# Substitutions in a minibinder against a bacterial nucleotidyltransferase domain protein

The target was a bacterial polymerase beta nucleotidyltransferase domain-containing protein.

Target sequence: MKKLDEIKHVFEQVGGVRLAYLFGSQASGQTGPLSDYDFAVYLGGKDRKKNFEKKIEIQNKISQVLKTNNVDVAVLNEIDEPEFKYSVITEGKLIFEKEPYKMLVEPAILNQYFDFHESLRKYNLTSA

Starting minibinder sequence: STEREDIRRLARIELAIALANEASLIRIVREEVASGADPKSIREHKFLLRLAQKIVRDLQKILA

Structure prediction before any mutation:
């Protein structure tokens, strides 16, 4: 990905970013002229208003670095979609981290993913 | 509580869940192999078992 060091600096400047992933077409290398830049972040704070403000600040700063408005930032802390979070950590690229949050957060996401699939399996067994 | 204490507390919770998932996945794979289940299902559960085992190792490192 172009300008990766400048993007990492954005995450440092904003503060409170524990993990950041690039995912979607830019992580896979399947890019075109109108490709989106999809980022996912794990933040330290619990305040939803402040987290929204950080999301917008990150989007704006990365858009300036990349010279495009096709930048989306997902806040993993606030997403309740286990399969989406699973795809970010398994198919995406970790581009910024603070120790030891990868080893704490990724296991929690994987546990949620397994629990989701186990619940689905139990439902199918009991509904048959 | 401190950030370190919070990290360790959360790691213990996730480790307990991961150990339970590992035990369940071992049982699921054993049962599927014995019954001749769909090979795709067996491969998927074996993959999830390896993930559960990695989770256990990673969380144990935090708690060491």
């Amino acid at each position: 990905m172009k300008k990766l060091d400048e993007i990492k600096h954005v995450f440092e400047q904003v503060g409170g970013v524990r993990l950041a992933y690039l995912f979607g077409s830019q992580a896979s290398g399947q890019t075109g002229p109108l490709s989106d830049y999809d980022f996912a972040v794990y933040l330290g704070g619990k305040d939803r208003k402040k987290n929204f403000e950080k999301k917008i600040e990150i989007q704006n700063k990365i858009s300036q670095v990349l010279k495009t408005n096709n930048v989306d930032v997902a806040v993993l802390n606030e997403i309740d979609e286990p399969e989406f979070k699973y795809s970010v950590i398994t198919e995406g690229k970790l581009i910024f981290e603070k120790e030891p949050y990868k080893m704490l957060v990724e296991p929690a996401i994987l546990n949620q993913y397994f629990d989701f699939h186990e619940s689905l399996r139990k439902y199918n067994l009991t509904s048959a | 509580s401190t950030e370190r204490e919070d990290i360790r507390r959360l790691a213990r919770i996730e480790l307990a869940i991961a150990l339970a998932n590992e035990a369940s996945l071992i049982r699921i794979v054993r049962e599927e192999v014995a019954s001749g289940a769909d090979p795709k299902s067996i491969r998927e559960h074996k993959f999830l078992l390896r993930l559960a085992q990695k989770i256990v190792r990673d969380l144990q490192k935090i708690l060491a």

All structures and outcomes here are a model's predictions, and real binding may differ.

Variant 1. With p.Ala18Ser, in the binder's first helix, computed binding went down relative to the starting design, which remained the reference. Alanine had only grazed target Asn111, whereas serine formed a hydrogen bond to it. A hydroxyl must give up water to enter an interface, and the new bond may not have repaid that cost.

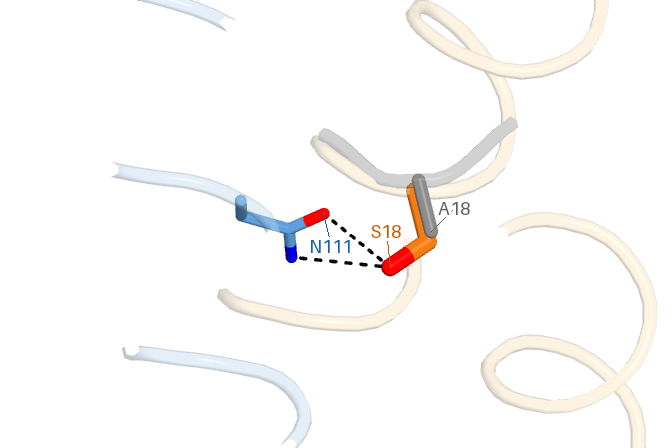
The p.Ala18Ser substitution beside target Asn111, with the old side chain in gray, the new one in orange and the target in blue. The close-ups each come from a single predicted structure, whose polar contacts are dashed; a bond that most other predictions lack is treated as absent in the text.

Variant 2. Combining p.Ile7Glu, p.Leu10Phe and p.Asn21Asp in the first helix sent computed binding far down. The model could not place the binder reliably. In the reference, Ile7 and Leu10 both lay against target Leu104, while Asn21 hydrogen-bonded to target Asn111. New charges or the larger ring could have disturbed these contacts, but their effects could not be separated.

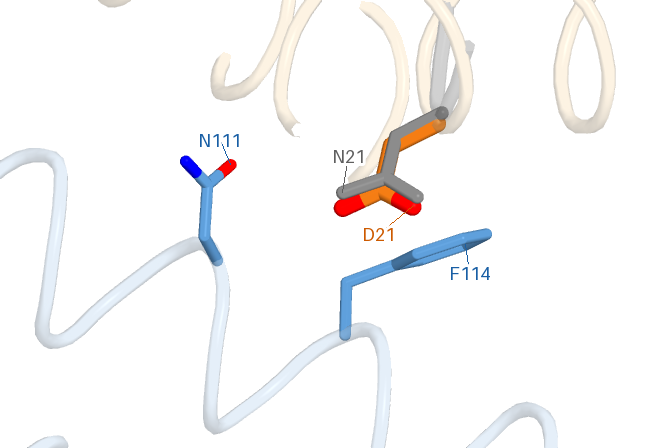
The p.Asn21Asp substitution, overlaid on the reference pose, with target Asn111 and Phe114.

Variant 3. The substitutions p.Glu14Ala in the first helix and p.Leu51Val and p.Ile55Met in the second moved computed binding up. Ala14 gave up glutamate's hydrogen bonds to target Asn111 and settled against Leu104 and Pro107, while Val51 hardly reached target Leu110. Met55 kept isoleucine's contacts with target Pro107 and Leu110 and added Met103 and Glu106. Its longer reach may have helped, though the whole binder also shifted and no single change could be credited. This variant became the reference.

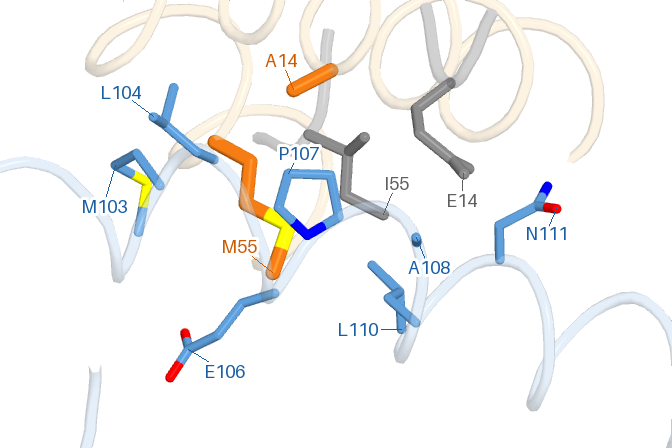
The p.Ile55Met and p.Glu14Ala substitutions with target Met103, Leu104, Glu106, Pro107, Leu110 and Asn111.

Variant 4. After p.Ser24Phe in the first helix and p.Leu48Val and p.Met55Lys in the second, computed binding went down sharply. No dependable arrangement of the complex emerged. Binder Ser24 had rested on target Phe114, and binder Leu48 on target Tyr86. Changing their sizes may have spoiled the fit, as might placing a charged lysine by target Pro107 and Leu110.

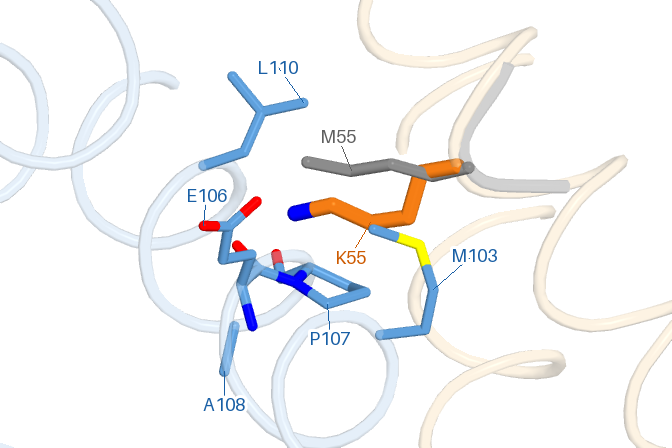
The p.Met55Lys substitution, overlaid on the reference pose, with target Met103, Glu106, Pro107 and Leu110.

Variant 5. On its own, p.Ser24Val in the first helix brought computed binding down. Both serine and valine lay against target Phe114, so the contacts did not explain the loss. A more hydrophobic side chain was not automatically a better neighbor for this aromatic ring.

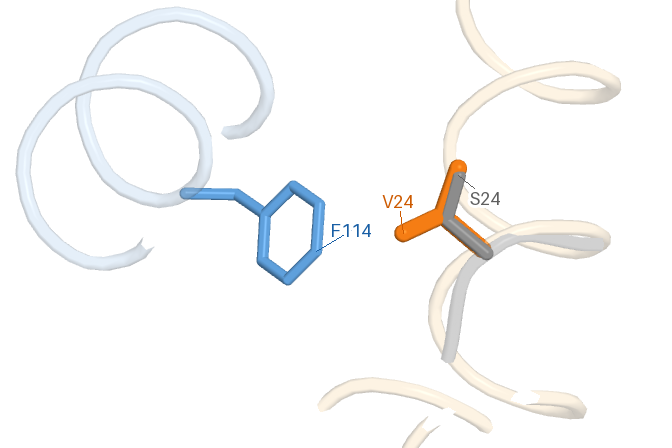
The p.Ser24Val substitution next to target Phe114.

Variant 6. When p.Ala14Glu in the first helix was joined by p.Glu44Phe and p.Ala52Met in the second, computed binding went up. The restored Glu14 again touched target Ala108 and hydrogen-bonded to Asn111. Phe44 reached target Tyr113 and His117, where glutamate had made no lasting contact, and Met52 met target Leu110 and Phe114, where alanine had only brushed Leu110. Binder Glu3 also regained a hydrogen bond to target Tyr101. Recovered polar bonds and wider nonpolar coverage may both have contributed, and all three substitutions passed into the new reference.

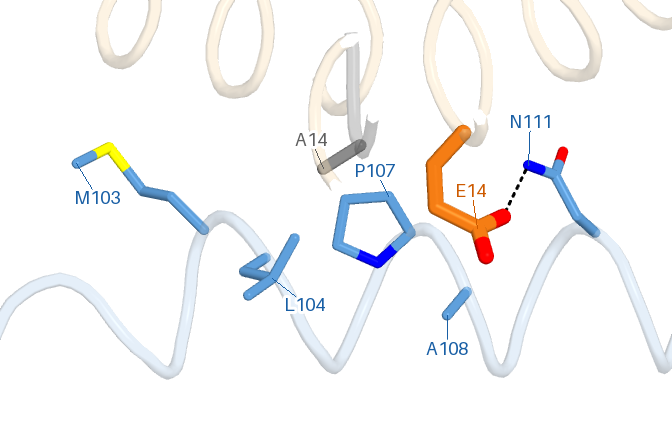
The p.Ala14Glu substitution with target Leu104, Pro107, Ala108 and Asn111.

Variant 7. The single first-helix substitution p.Asn21Ile drove computed binding far down. Asparagine had hydrogen-bonded to target Asn111 and leaned on Phe114, whereas isoleucine simply lay against Asn111. Farther along the helix, binder Glu3 and Ile7 lost their contacts with target Tyr101. This suggested that the site suited a small amide able to pair with the target's own.

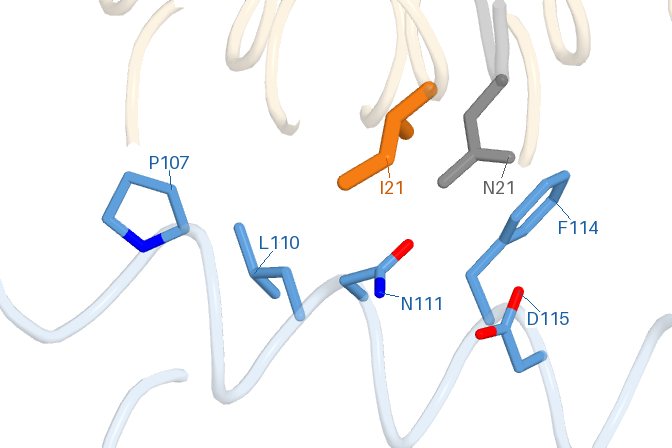
The p.Asn21Ile substitution with target Leu110, Asn111, Phe114 and Asp115.

Variant 8. With p.Lys61Leu, near the end of the second helix, computed binding went down steeply. Lysine had rested against target Met103, but leucine found no stable partner. Lysine carries a long hydrocarbon stem beneath its charge, and that reach may have mattered here, although one lost contact only partly accounted for so large a drop.

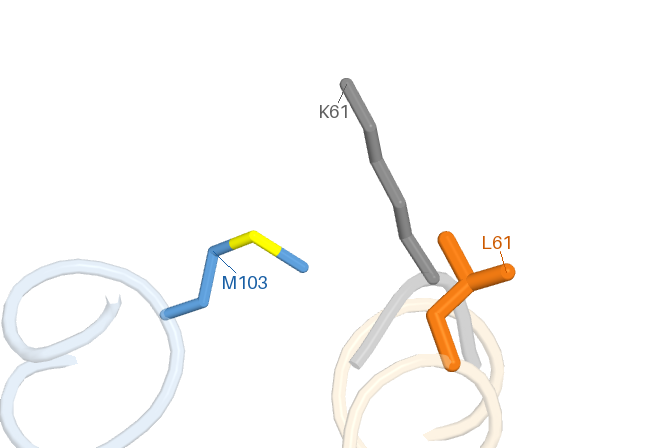
The p.Lys61Leu substitution beside target Met103.

Variant 9. Together, p.Ile7Leu in the first helix and p.Leu48Trp and p.Met55Trp in the second took computed binding down by a wide margin. The binder's position became uncertain. Its Leu48 had fitted against target Tyr86 and Tyr113, and its Met55 against target Glu106, Pro107 and Leu110. Two bulky indole rings may have crowded these sites, and the altered branching at binder position 7 could also have played a part.

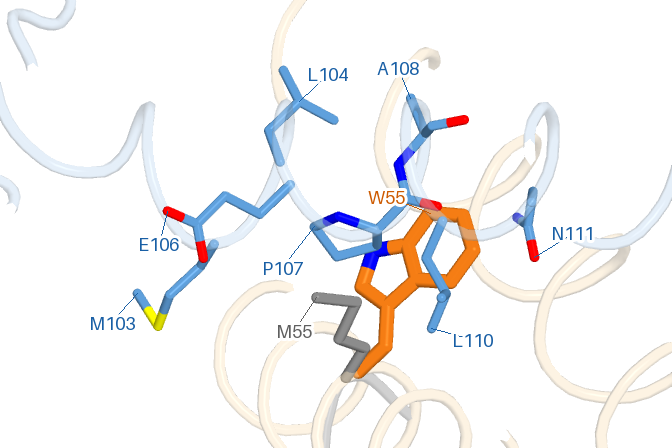
The p.Met55Trp substitution, overlaid on the reference pose, with target Met103, Glu106, Pro107 and Leu110.

Variant 10. This variant carried p.Ile28Met in the first helix and p.Met55Arg and p.Leu59Tyr in the second, and its computed binding went far down. Met28 lost isoleucine's contact with target Phe114, and Arg55 kept only target Pro107. Tyr59 traded target Pro107 for Met103 and Leu104, hydrogen-bonding to the Met103 backbone. The binder shifted, gaining a salt bridge from its Asp6 to target Arg18, but its Arg9 approached the similarly charged target Lys46 and its Glu14 lost the bonds to target Asn111. The new interactions apparently did not make up for the disruption.

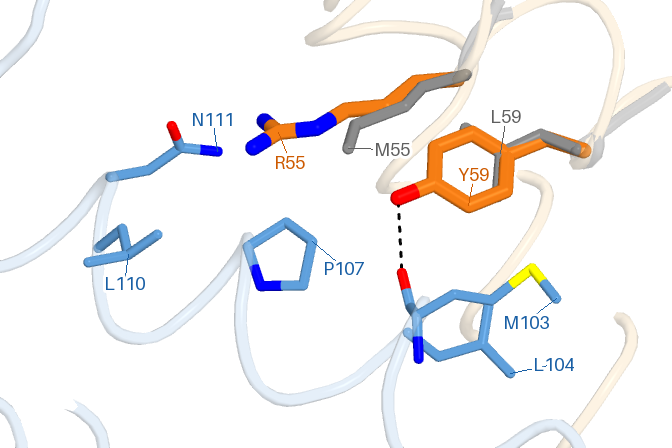
The p.Met55Arg and p.Leu59Tyr substitutions, with the old binder overlaid on the new pose, near target Met103, Leu104, Pro107 and Leu110.

Variant 11. Making only p.Met55Leu, in the second helix, pushed computed binding down sharply. Leucine still met target Pro107 and Leu110 but no longer reached Glu106. Binder Ile7, Ser24 and Lys61 also lost contact with target Tyr101, Phe114 and Met103, respectively. Such scattered losses suggested that leucine's branched shape had altered how the binder sat, which may have mattered more than its shorter reach.

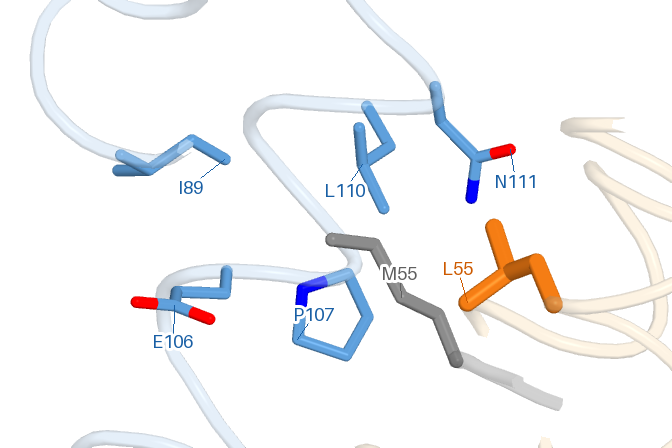
The p.Met55Leu substitution with target Ile89, Glu106, Pro107 and Leu110.

Variant 12. For p.Ile7Gln, early in the first helix, computed binding went a long way down. Glutamine kept isoleucine's contacts with target Pro100, Tyr101 and Leu104 and even added a hydrogen bond to Tyr101. Elsewhere, binder Ser24 and Lys61 parted from target Phe114 and Met103. The largely nonpolar patch probably suited isoleucine better than an amide, despite the extra bond.

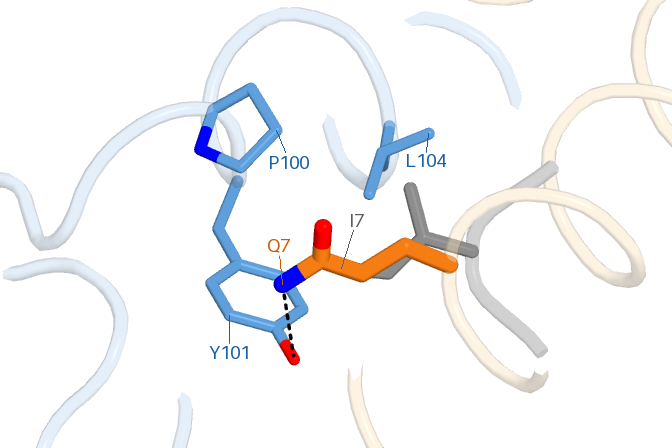
The p.Ile7Gln substitution among target Pro100, Tyr101 and Leu104.

Variant 13. With p.Ile7Val and p.Asn21Thr in the first helix and p.Asp58Val in the second, computed binding went down heavily. Each new side chain kept its predecessor's partners: Val7 the patch around target Tyr101, Thr21 target Asn111 and Phe114, and Val58 target Met103. These contacts did not explain the drop. However, binder Glu14 lost its hydrogen bonds to target Asn111 and bonded to the Ala108 backbone instead, and binder Leu48 left target Tyr113, so the cost may have been indirect.

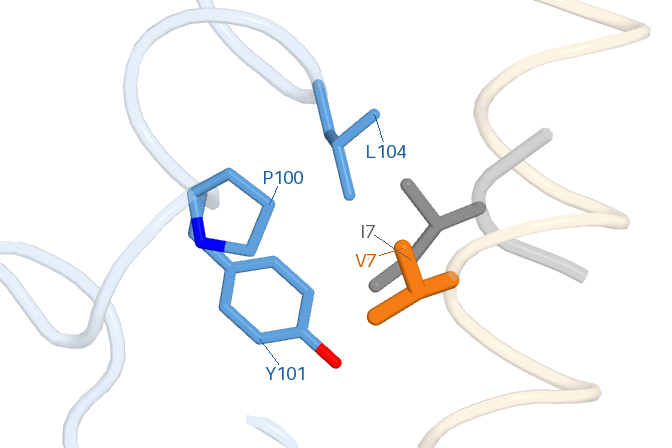
The p.Ile7Val substitution with target Pro100, Tyr101 and Leu104.

Variant 14. Pairing p.Asn21Ile in the first helix with p.Met52Phe and p.Leu59Ile in the second sent computed binding far down. The predicted complex was too uncertain to interpret. Binder Met52 had contacted target Leu110 and Phe114, and binder Leu59 target Pro107. Isoleucine at position 21 had already been costly alone, so the result said little about the other two changes.

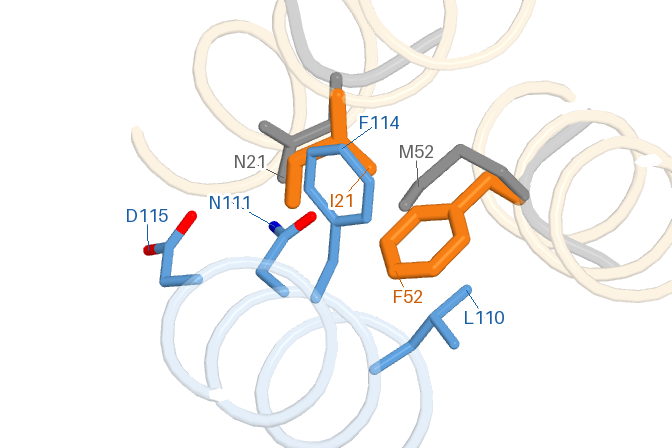
The p.Met52Phe and p.Asn21Ile substitutions, overlaid on the reference pose, with target Leu110, Asn111 and Phe114.

Variant 15. The substitution p.Val51Leu returned a second-helix position to its starting residue, and computed binding went up. Both side chains touched target Leu110, and binder Met52 lost its contact with target Phe114, so the gain was not evident from the contacts. Leucine is longer than valine and more readily forms a helix, and either property could have helped. This variant became the reference.

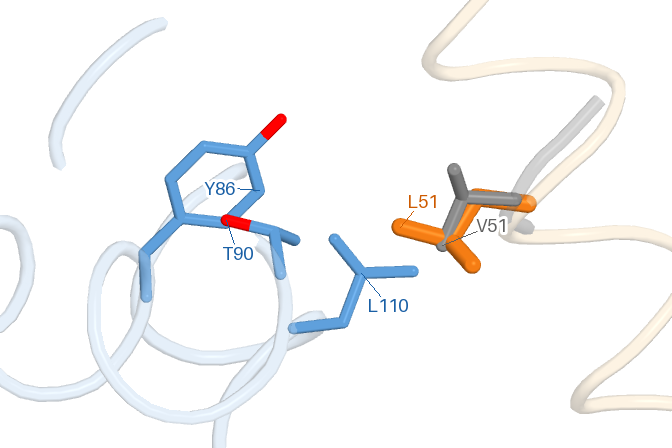
The p.Val51Leu substitution with target Tyr86, Thr90 and Leu110.

Variant 16. Three second-helix substitutions, p.Phe44His, p.Phe47Lys and p.Met55Ala, left computed binding about level. His44 only skimmed target Tyr113, where phenylalanine had engaged both Tyr113 and His117, and binder position 47 stayed at the fringe of target Tyr86. Ala55 retained just target Pro107, while binder Leu51 gained contact with target Tyr86. In this combination, neither Phe44 nor Met55 appeared essential. The reference was kept.

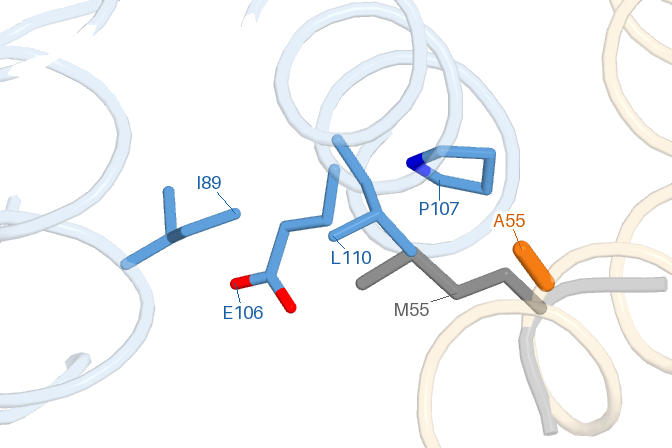
The p.Met55Ala substitution with target Ile89, Glu106, Pro107 and Leu110.

Variant 17. After p.Glu3Met and p.Ala18His in the first helix and p.Phe44Ser in the second, computed binding went down steeply. Met3 could form neither glutamate's salt bridge to target Lys98 nor its hydrogen bond to Tyr101, and Ser44 lost hold of target Tyr113 and His117. His18 made more contact than alanine, meeting target Pro107 and Leu110 and hydrogen-bonding to Asn111. The losses may have outweighed this, or burying a polar ring may itself have been costly.

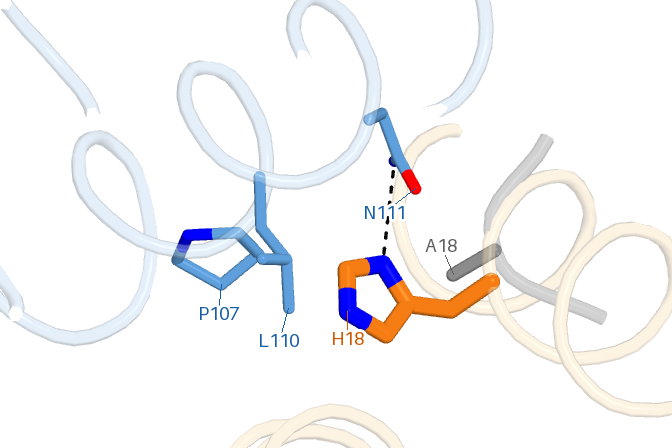
The p.Ala18His substitution with target Pro107, Leu110 and Asn111.

The best design overall was variant 15, with a confidently predicted interface and computed binding far above that of the start. Because positions 14 and 51 had returned to their original residues, it differed from the start only by p.Glu44Phe, p.Ala52Met and p.Ile55Met.

Final minibinder sequence: STEREDIRRLARIELAIALANEASLIRIVREEVASGADPKSIRFHKFLLRLMQKMVRDLQKILA

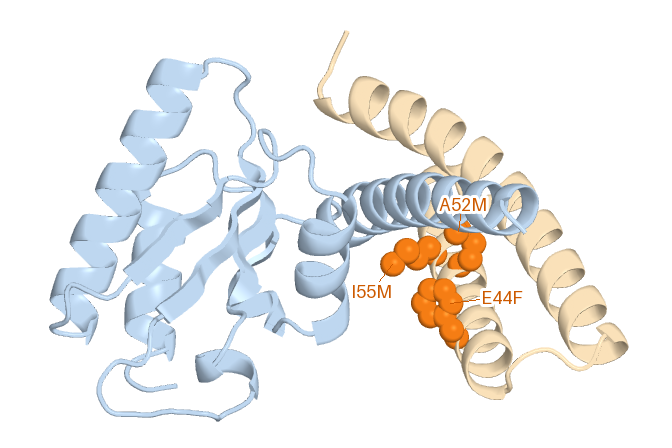
The final complex, with the target in pale blue, the binder in pale orange and the side chains that differ from the start as orange spheres.

The predictions favored a binder that covered the target's mostly nonpolar helical surface while giving target Asn111 polar partners. On the binder's first helix, those partners were Glu14 and Asn21, with the more direct evidence for the small amide at 21. The same helix placed hydrophobic Ile7 against target Pro100, Tyr101 and Leu104, and acidic Glu3 beside target Lys98 and Tyr101. Small side chains were preferred at binder positions 18 and 24, where alanine and serine fared best.

On the second helix, single substitutions favored leucine over valine at 51, beside target Leu110, methionine over leucine at 55, over target Pro107, and lysine over leucine at 61, against target Met103. Binder Leu48 and Leu59 supplied further nonpolar contact. Phe44 and Met52 widened that coverage, though their benefit was seen only in combination, and one variant tolerated histidine at 44 together with alanine at 55.

The predictions disfavored glutamine at binder position 7, isoleucine at 21 and every tested combination that put a positive charge or a bulky ring at 55. Nor did they reward hydrogen bonds for their own sake: the variants that added one at binder position 7, 18 or 59 all lost computed binding.